# Editing a minibinder against phosphoglycolate phosphatase

The target is phosphoglycolate phosphatase from Gemmataceae.

Target sequence: MPMSPVRAVFFDLGNTLVVSADRSWVPGAKAALADLRSRNLRLGVISNTGGRTREQLNPLLPADFDWAVFAPSLVILSGEVGYEKPSPEIFRRATDSSGVPAGECLFCTEDLIDTLVAQRVGMAAARVQPPPHADIGELVAALAAAGVLPQARPPEGTCPSGRA

Starting binder sequence: MSIEELLSEEQLEKFKEKIKEQAKKKPLSDETAAFKALKKIPGHENLTPEDLENIYEEILELVEEFRAEQ

The two are predicted to dock like this:
């Protein structure tokens, strides 16, 4: 685990955020993304897409899937960048795009070997069980409890008046 | 742990053939070829990270040797 909170969190798509077999969300994934959006970090994706671009993936994703949840430069798809997992290069592309040290980037996936590759390029990594046992909410809760995630930011527009 | 402790003699021969085929694929780096081969080892998900790293290095050496012979 990293010594300080991470500043970027990347997810695998298939069988990590989205159940590949039926295009549904992995349990807790949508709510977990909303939680992570409330923190001082950026969200991304590292996914093997079989040559597909982001647009070509849309029919294979939940109908309410929204790419805007992720920072545009941190959506790293093999069909767009020309490297795929377990190539170390796709992970280096992700960390280079993040603008922060690799040790402040976290990769979340169900694939054990891909966690090892991410770690070898200097990223932190966390593994979730594949469906049907996957629960991204439990993963995020564990990461928060371990001090891996920054604290949630105050809602926009909140005035810190010092009224204490 | 070594590959020979994990695989039967027949599995090891098939695995080495797959490594040779992957080593001939010019778009893949040596590291990528070795990690792809590591994913193919039966039961790898039950091994410790240390064992996986050691086996990865063995595979990487094989990939490098096969490519150097080209």
């Amino acid at each position: 685990m990293p010594m300080s909170p991470v500043r970027a969190v990347f997810f695998d798509l298939g069988n990590t955020l989205v159940v590949s077999a039926d295009r549904s969300w992995v349990p807790g994934a949508k709510a977990a993304l909303a939680d992570l959006r409330s923190r001082n970090l950026r969200l991304g994706v590292i996914s093997n897409t079989g040559g597909r671009t982001r647009e070509q993936l849309n029919p294979l994703l939940p109908a309410d899937f929204d790419w805007a949840v992720f920072a545009p430069s941190l959506v790293i798809l093999s069909g767009e960048v020309g490297y795929e997992k377990p190539s170390p290069e796709i992970f280096r592309r992700a960390t280079d795009s993040s603008g922060v040290p690799a040790g402040e980037c976290l990769f979340c996936t169900e694939d054990l070997i891909d966690t090892l590759v991410a770690q070898r390029v200097g990223m932190a990594a966390a593994r979730v069980q594949p469906p049907p046992h996957a629960d991204i909410g439990e993963l995020v809760a564990a990461l928060a409890a371990a001090g891996v995630l920054p604290q949630a930011r105050p809602p926009e527009g909140t005035c810190p008046s010092g009224r204490a | 742990m070594s590959i020979e402790e994990l695989l039967s003699e027949e599995q090891l021969e098939k695995f080495k053939e797959k490594i040779k085929e992957q080593a001939k694929k010019k778009p893949l780096s040596d590291e990528t070829a070795a990690f792809k081969a590591l994913k193919k080892i039966p039961g790898h998900e039950n091994l410790t990270p240390e064992d996986l790293e050691n086996i990865y290095e063995e595979i990487l050496e094989l990939v490098e040797e096969f490519r150097a012979e080209q």

All structures and outcomes here are computed predictions, and none has been tested in the laboratory.

1. Would T32V with F35K make the binder hold the target any differently from the starting design, our first reference? Prediction: yes, more strongly. Both edits lie in binder helix 2. Phe35 rests against target Pro86, Ile113, Val117 and Arg120, whereas Lys35 keeps Pro86 and Ile113 and forms salt bridges with target Asp111 and Asp114. Val32 retains threonine's contact with target Ser87 and adds Glu84 and Pro86. Lysine plausibly suits this site by pairing a hydrocarbon stem with a positive tip, but the whole binder shifts and neither edit can take sole credit. This mutant becomes the reference.

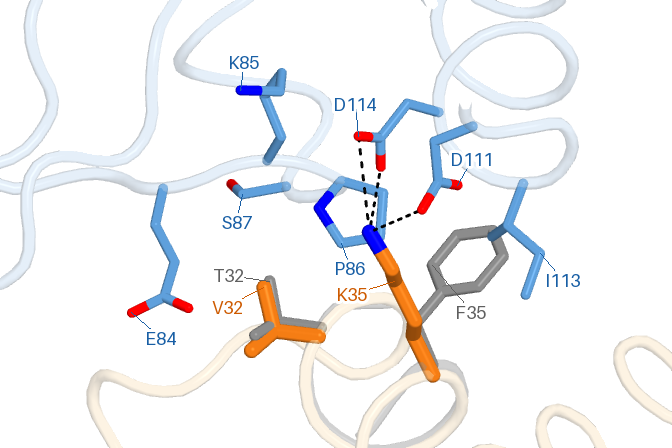
F35K and T32V near target Glu84, Pro86, Ser87, Asp111, Ile113 and Asp114, with the old binder laid onto the new pose, old side chains gray, new ones orange and target residues blue. Dashes in these pictures mark polar contacts in a single prediction; the text goes by what most predictions agree on, which may be fewer bonds.

2. Is the mutant with E31K and Y56M a weaker or stronger partner for the target? Prediction: much weaker, it appears. In the reference, Glu31 in helix 2 lies against target Pro86, Pro88 and Val117, and Tyr56 in helix 3 meets target Ile113. The mutant cannot be placed reliably, so its contacts are unknown. The charge reversal, the loss of the aromatic ring or both could be responsible. Neither edit is kept.

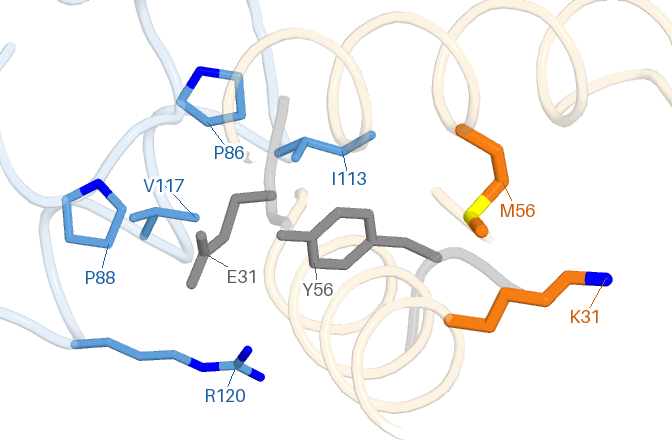
E31K and Y56M laid onto the reference pose, near target Pro86, Pro88, Ile113 and Val117.

3. How do P49D and E53I change binding to the target? Prediction: they boost it. In binder helix 3, Pro49 only grazes target Leu112 and Arg127, while Asp49 settles against Leu112 and forms a salt bridge with Arg127. Glu53 touches target Leu116, and Ile53 reaches both Leu112 and Leu116. The pair seems to match the local chemistry, putting an acid beside an arginine and a hydrophobic side chain on the leucines. Both edits join the reference.

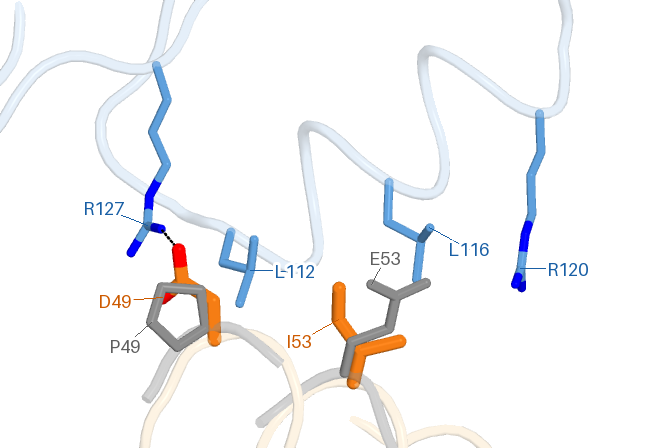
P49D and E53I with target Leu112, Leu116, Arg120 and Arg127.

4. Should we expect L38E and E57L to leave binding intact, or change it? Prediction: change it, for the worse. Leu38 in binder helix 2 sits on target Ile113, but Glu38 finds no lasting partner. In helix 3, Glu57 forms a salt bridge with target Arg120, which Leu57 merely brushes. A hydrophobic contact and a charge pair disappear together, and either loss could matter. The reference is unchanged.

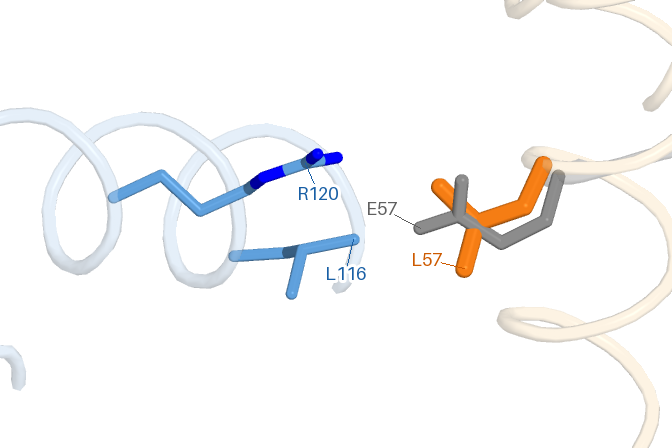
E57L with target Leu116 and Arg120.

5. Would I53M with Y56R make the binder hold the target any differently from the reference? Prediction: yes, far more weakly. Before the edits, binder Ile53 covers target Leu112 and Leu116, and binder Tyr56 covers target Ile113 and Leu116. Afterward, no dependable bound arrangement emerges. A charged arginine probably suits this nonpolar patch poorly, and flexible methionine may fit less snugly than isoleucine. Both edits are dropped.

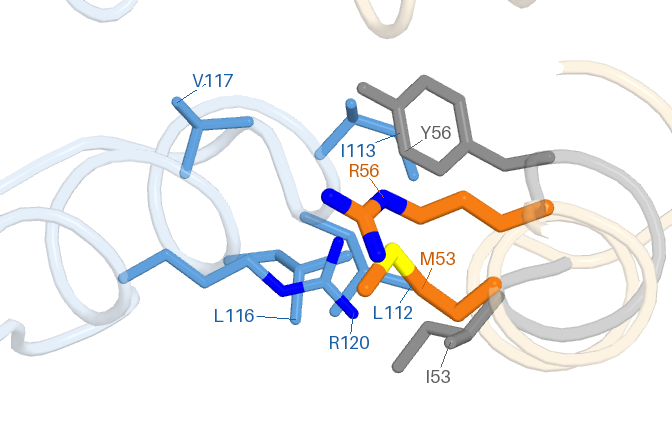
I53M and Y56R laid onto the reference pose, near target Leu112, Ile113 and Leu116.

6. Is the mutant with S29A and E57D a weaker or stronger partner for the target? Prediction: stronger, it appears. Ser29, in a binder loop, touches target Ser87. Ala29 has no steady contact, but neighboring Leu28 now meets target Tyr83. In helix 3, Asp57 preserves the salt bridge that Glu57 makes with target Arg120. The shorter acid may lose less freedom on binding, or the loop may sit more comfortably, though the contacts do not settle this. This mutant becomes the reference.

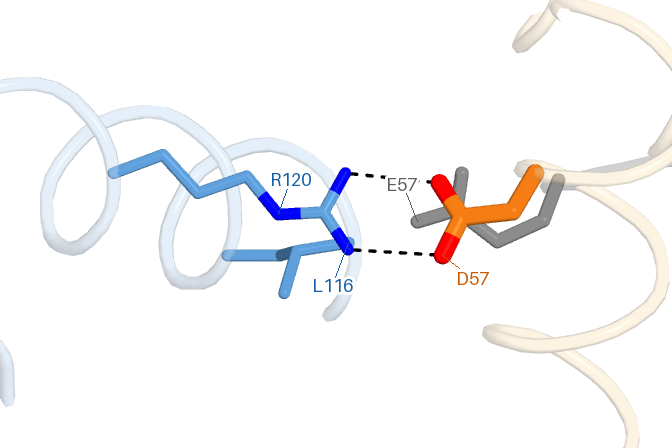
E57D with target Leu116 and Arg120.

7. How do E17A and Y56F change binding to the target? Prediction: they erode it. Binder position 17, in helix 1, has no stable target contact as either residue. Phe56 keeps tyrosine's contacts with target Ile113 and Leu116 and adds Val117. In the binder loop, Leu28 leaves target Tyr83 while Ala29 meets target Ser87. Wider hydrophobic contact evidently does not guarantee a better prediction, and the edits are set aside.

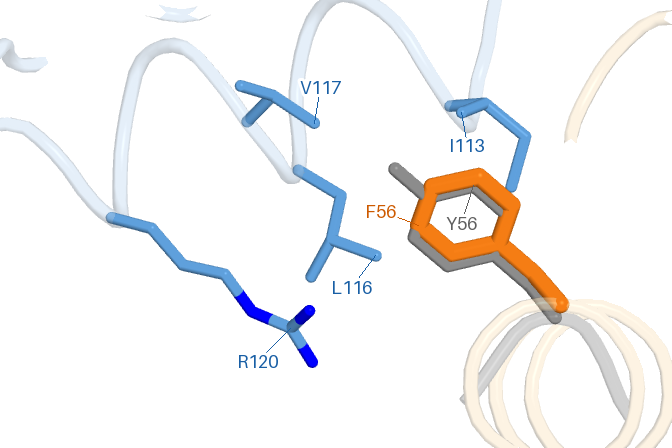
Y56F with target Ile113, Leu116, Val117 and Arg120.

8. Should we expect S8T and Y56F to leave binding intact, or change it? Prediction: change it, for the worse. Neither serine nor threonine at binder loop position 8 engages the target. Phe56 again adds target Val117 to Ile113 and Leu116, and the loop again trades target Tyr83 for Ser87. Binder Glu31 also gains target Val117. A second decline with a different companion edit casts suspicion on Y56F. The reference stands.

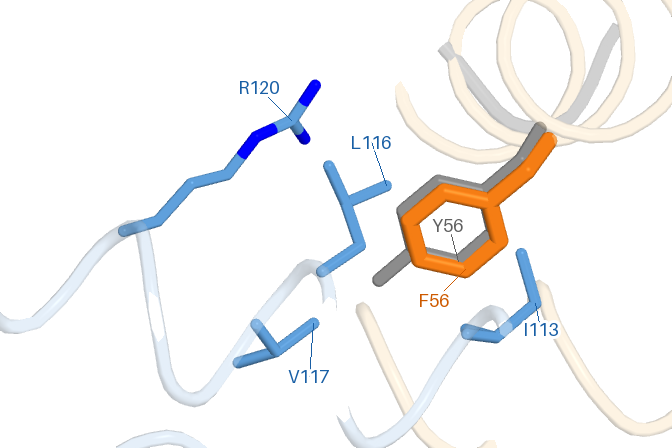
Y56F beside target Ile113, Leu116, Val117 and Arg120.

9. Would I3M with Y56F make the binder hold the target any differently from the reference? Prediction: yes, more weakly. Position 3, near the binder's amino terminus, makes no sustained contact before or after. Phe56 reaches target Val117 as well as tyrosine's partners, and the same loop exchange follows. Phenylalanine lacks only tyrosine's hydroxyl, so that group may help position the ring, although no hydrogen bond from it to the target is seen. Neither edit is carried forward.

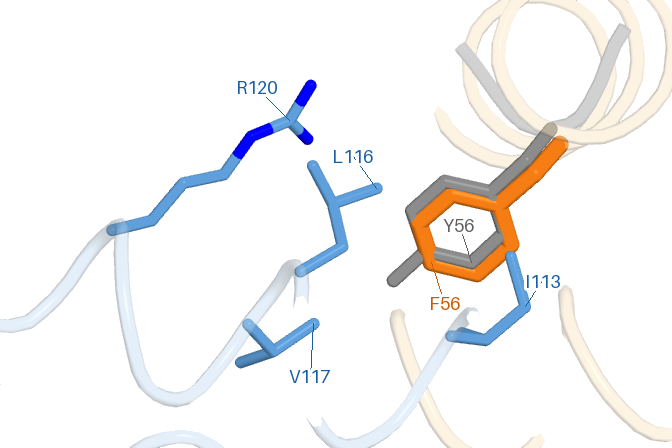
Y56F and target residues Ile113, Leu116, Val117 and Arg120.

10. Is the mutant with Q22F and L52E a weaker or stronger partner for the target? Prediction: weaker, it appears. Binder position 22 in helix 1 stays out of steady contact. In helix 3, Glu52 lies against target Leu112 just as Leu52 does, and the binder loop again swaps target Tyr83 for Ser87. The contact at 52 survives, but a carboxylate beside leucine probably gives up some water without gaining a charged partner. The reference is retained.

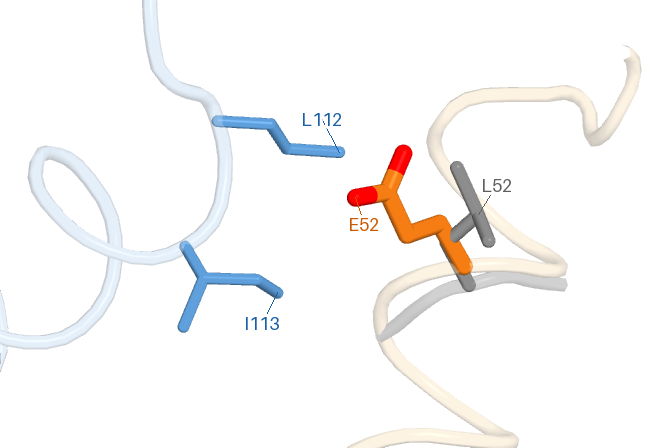
L52E with target Leu112 and Ile113.

11. How do Y56F and E69S change binding to the target? Prediction: they erode it. Position 69, late in binder helix 3, has no regular target partner in either form. Phe56 once more adds target Val117, the loop exchange recurs, and binder Lys39 loses its salt bridge to target Asp111. Y56F has now fared worse beside four different edits outside the interface, which suggests a preference for tyrosine. Both edits are discarded.

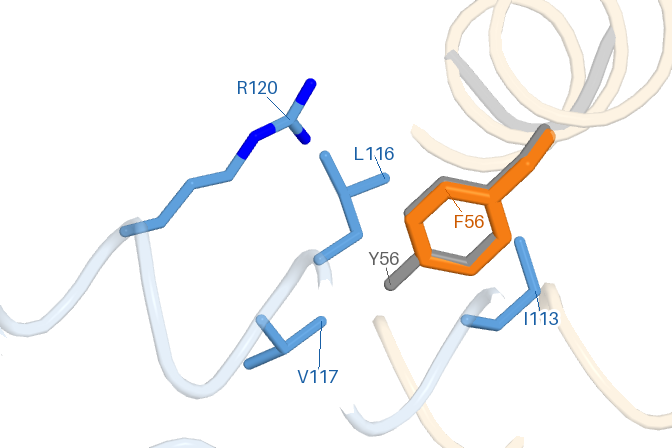
Y56F near target Ile113, Leu116, Val117 and Arg120.

12. Should we expect K24G and L52E to leave binding intact, or change it? Prediction: change it, for the worse. Neither Lys24 nor Gly24 in binder helix 1 holds on to the target. Glu52 takes over leucine's contact with target Leu112, and the loop moves from target Tyr83 to Ser87. Together with mutant 10, this points to a nonpolar preference at 52, although glycine could also loosen its helix. The reference stays as it is.

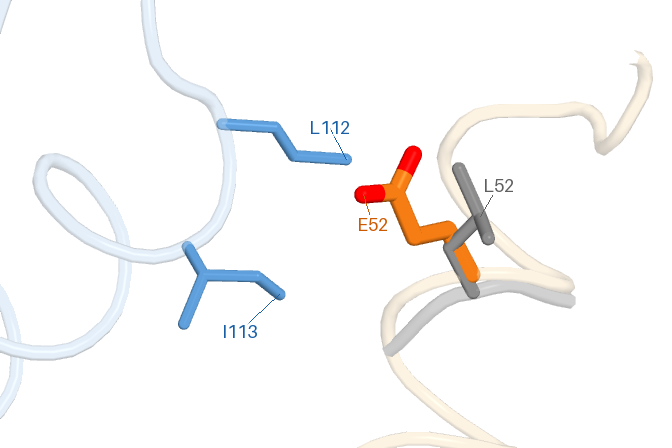
L52E beside target Leu112 and Ile113.

13. Would I53T with D57N make the binder hold the target any differently from the reference? Prediction: yes, far more weakly. In the reference's helix 3, Ile53 spans target Leu112 and Leu116, and Asp57 pairs with target Arg120. The mutant's position on the target is too uncertain to read. Threonine is smaller and more polar than isoleucine, and asparagine lacks aspartate's charge, so both interactions probably suffer. Neither edit is kept.

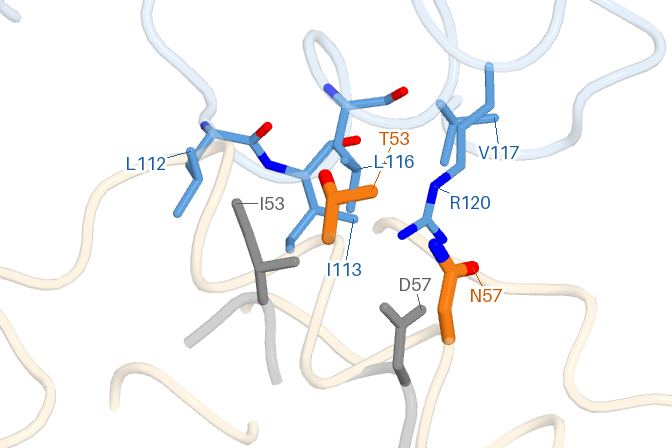
I53T and D57N laid onto the reference pose, near target Leu112, Leu116 and Arg120.

14. Is the mutant with K35R and L38D a weaker or stronger partner for the target? Prediction: much weaker, it appears. In binder helix 2, Arg35 keeps lysine's contacts with target Pro86, Ile113 and Asp111 but loses the salt bridge to Asp114. Asp38 only skims target Ile113, where Leu38 rests. Binder Lys39 also parts from target Asp111, and binder Leu28 from target Tyr83. Arginine's broad tip may fit the acids poorly, and a new acid nearby may be repelled by them. The reference holds.

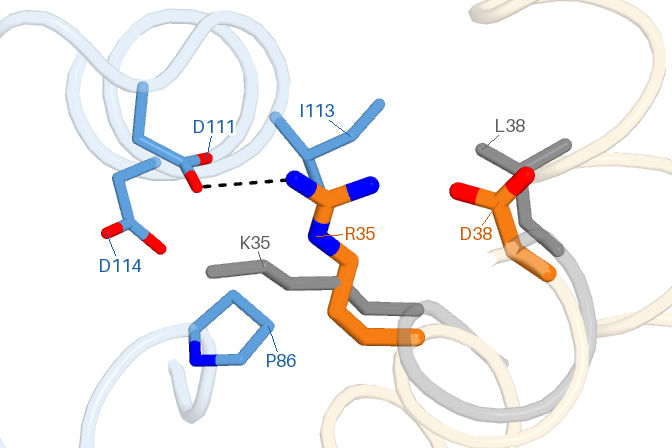
K35R and L38D with target Pro86, Asp111, Ile113 and Asp114.

15. How do K35Y and I53F change binding to the target? Prediction: they erode it severely. Binder Tyr35 still touches target Pro86 and Ile113, but a hydrogen bond to Asp111 replaces lysine's salt bridges with Asp111 and Asp114. Binder Phe53 adds target Ile113 to isoleucine's Leu112 and Leu116. Meanwhile, binder Asp49 loses target Arg127, and the loop exchange returns. The missing positive charge is a likely cost, and the bulkier ring at 53 may displace helix 3. Both edits are dropped.

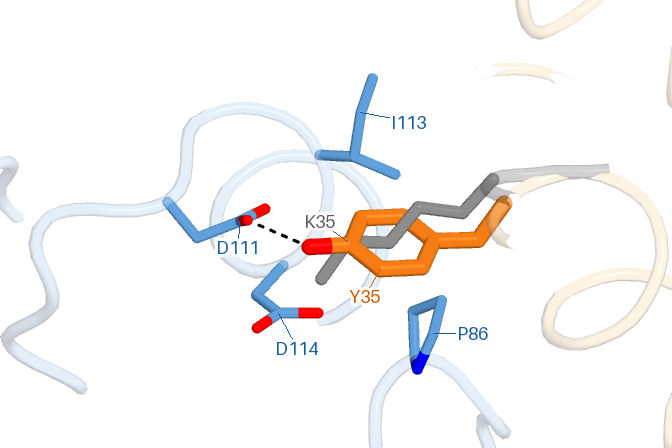
K35Y with target Pro86, Asp111, Ile113 and Asp114.

16. Should we expect Y56I and D57Y to leave binding intact, or change it? Prediction: change it, greatly for the worse. In the reference's helix 3, Tyr56 lies on target Ile113 and Leu116, and Asp57 bridges to target Arg120. No trustworthy placement is found for the mutant. Isoleucine presumably cannot match the ring's reach, and tyrosine at 57 offers the arginine no negative charge. The reference is unchanged.

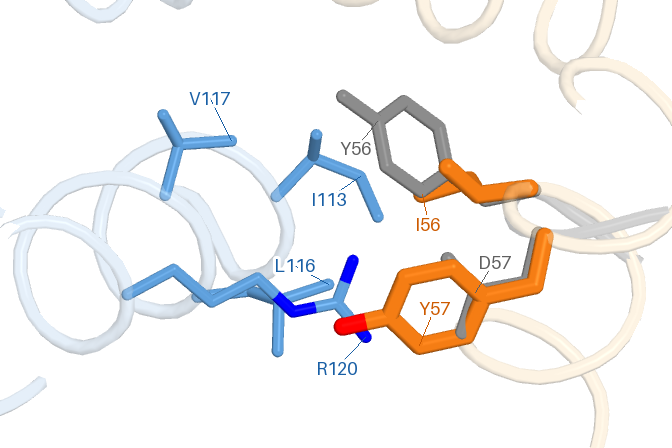
Y56I and D57Y laid onto the reference pose, near target Ile113, Leu116, Val117 and Arg120.

17. Would L28R with E31F make the binder hold the target any differently from the reference? Prediction: yes, far more weakly. In the binder loop, Arg28 keeps leucine's contact with target Tyr83 and adds a salt bridge to Glu89. In helix 2, Phe31 keeps glutamate's contacts with target Pro86 and Pro88 and adds Ser87, while binder Val32 loses target Pro86. These changes, mostly gains, do not explain so large a decline. The edits are not adopted.

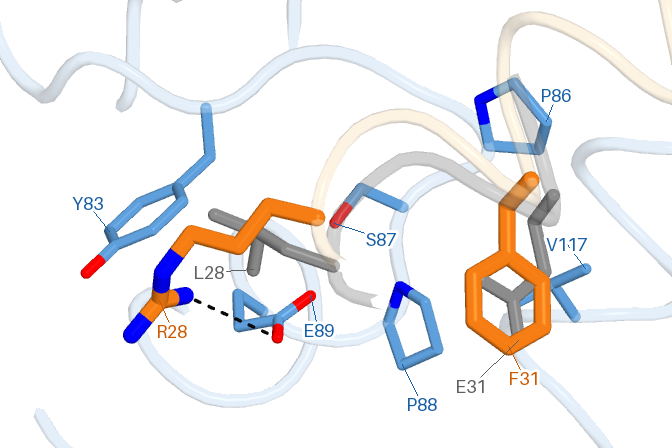
L28R and E31F with target Tyr83, Pro86, Ser87, Pro88 and Glu89.

18. Is the mutant with E31I and K35Q a weaker or stronger partner for the target? Prediction: much weaker, it appears. In the reference's helix 2, Glu31 rests on target Pro86 and Pro88, and Lys35 pairs with target Asp111 and Asp114. The mutant has no well-defined bound position. Neutral glutamine cannot form those salt bridges, which is a plausible cause, though the branched side chain at 31 may contribute. The reference stands.

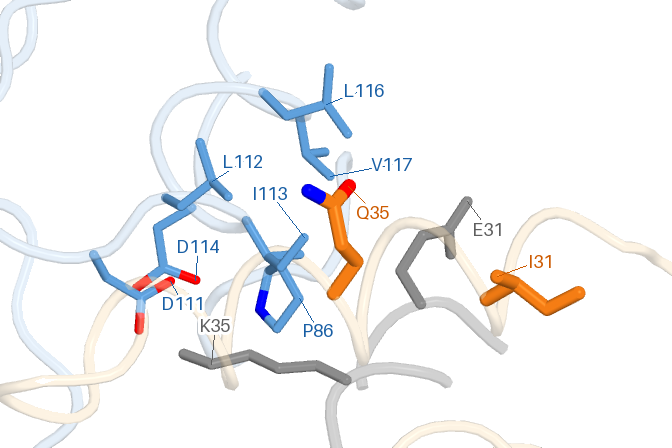
E31I and K35Q laid onto the reference pose, near target Pro86, Asp111, Ile113 and Asp114.

19. How do N54Q and E64K change binding to the target? Prediction: they erode it. Both positions lie in binder helix 3, and neither makes steady contact before or after. Binder Leu28 leaves target Tyr83 and binder Ala29 meets target Ser87, but this exchange accompanies many unrelated edits and need not be the cause. The contacts offer no direct explanation, and neither edit is kept.

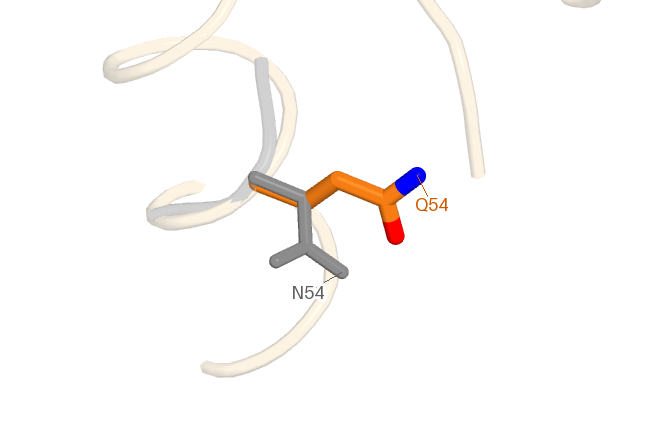
N54Q, with no target residue close enough to be drawn.

The best design overall is mutant 6, which carries S29A, T32V, F35K, P49D, E53I and E57D. It is predicted to bind far more strongly than the starting design, and its interface is modelled with confidence.

Final binder sequence: MSIEELLSEEQLEKFKEKIKEQAKKKPLADEVAAKKALKKIPGHENLTDEDLINIYDEILELVEEFRAEQ

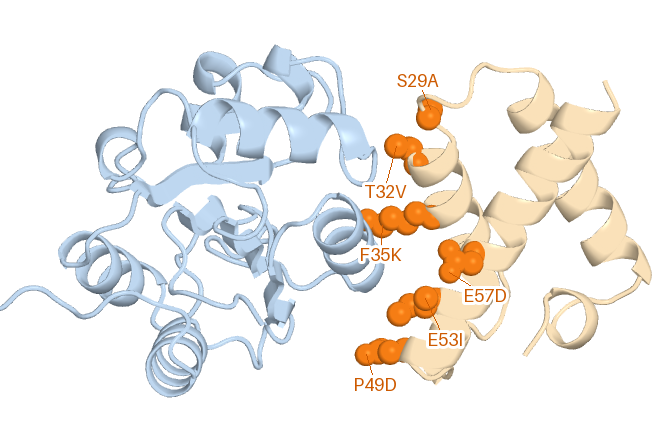
The whole final complex, with the target pale blue, the binder pale orange and side chains that differ from the start as orange spheres.

The predictions favor a binder that covers the target's hydrophobic Leu112, Ile113 and Leu116 and pairs with the charges around them. In binder helix 2, that means lysine at 35 to reach target Asp111 and Asp114, supported by Lys39 at target Asp111 and a nonpolar Leu38 on target Ile113. Binder Glu31 and Val32 lie along the target loop around Pro86, and binder Leu28 meets target Tyr83. In helix 3, the favored arrangement puts Leu52, Ile53 and Tyr56 over the hydrophobic patch, flanked by acids: Asp49 for target Arg127 and Asp57 for target Arg120.

The predictions disfavor acids at binder positions 38 and 52, removing the negative charge at 57, and the replacements tried for Glu31, Lys35, Ile53 and Tyr56, even those as conservative as arginine for lysine or phenylalanine for tyrosine. Because the edits come in pairs, each preference is an inference, best supported for Tyr56 and Leu52. Across this surface, matching charge and side-chain shape appears to count for more than adding contacts.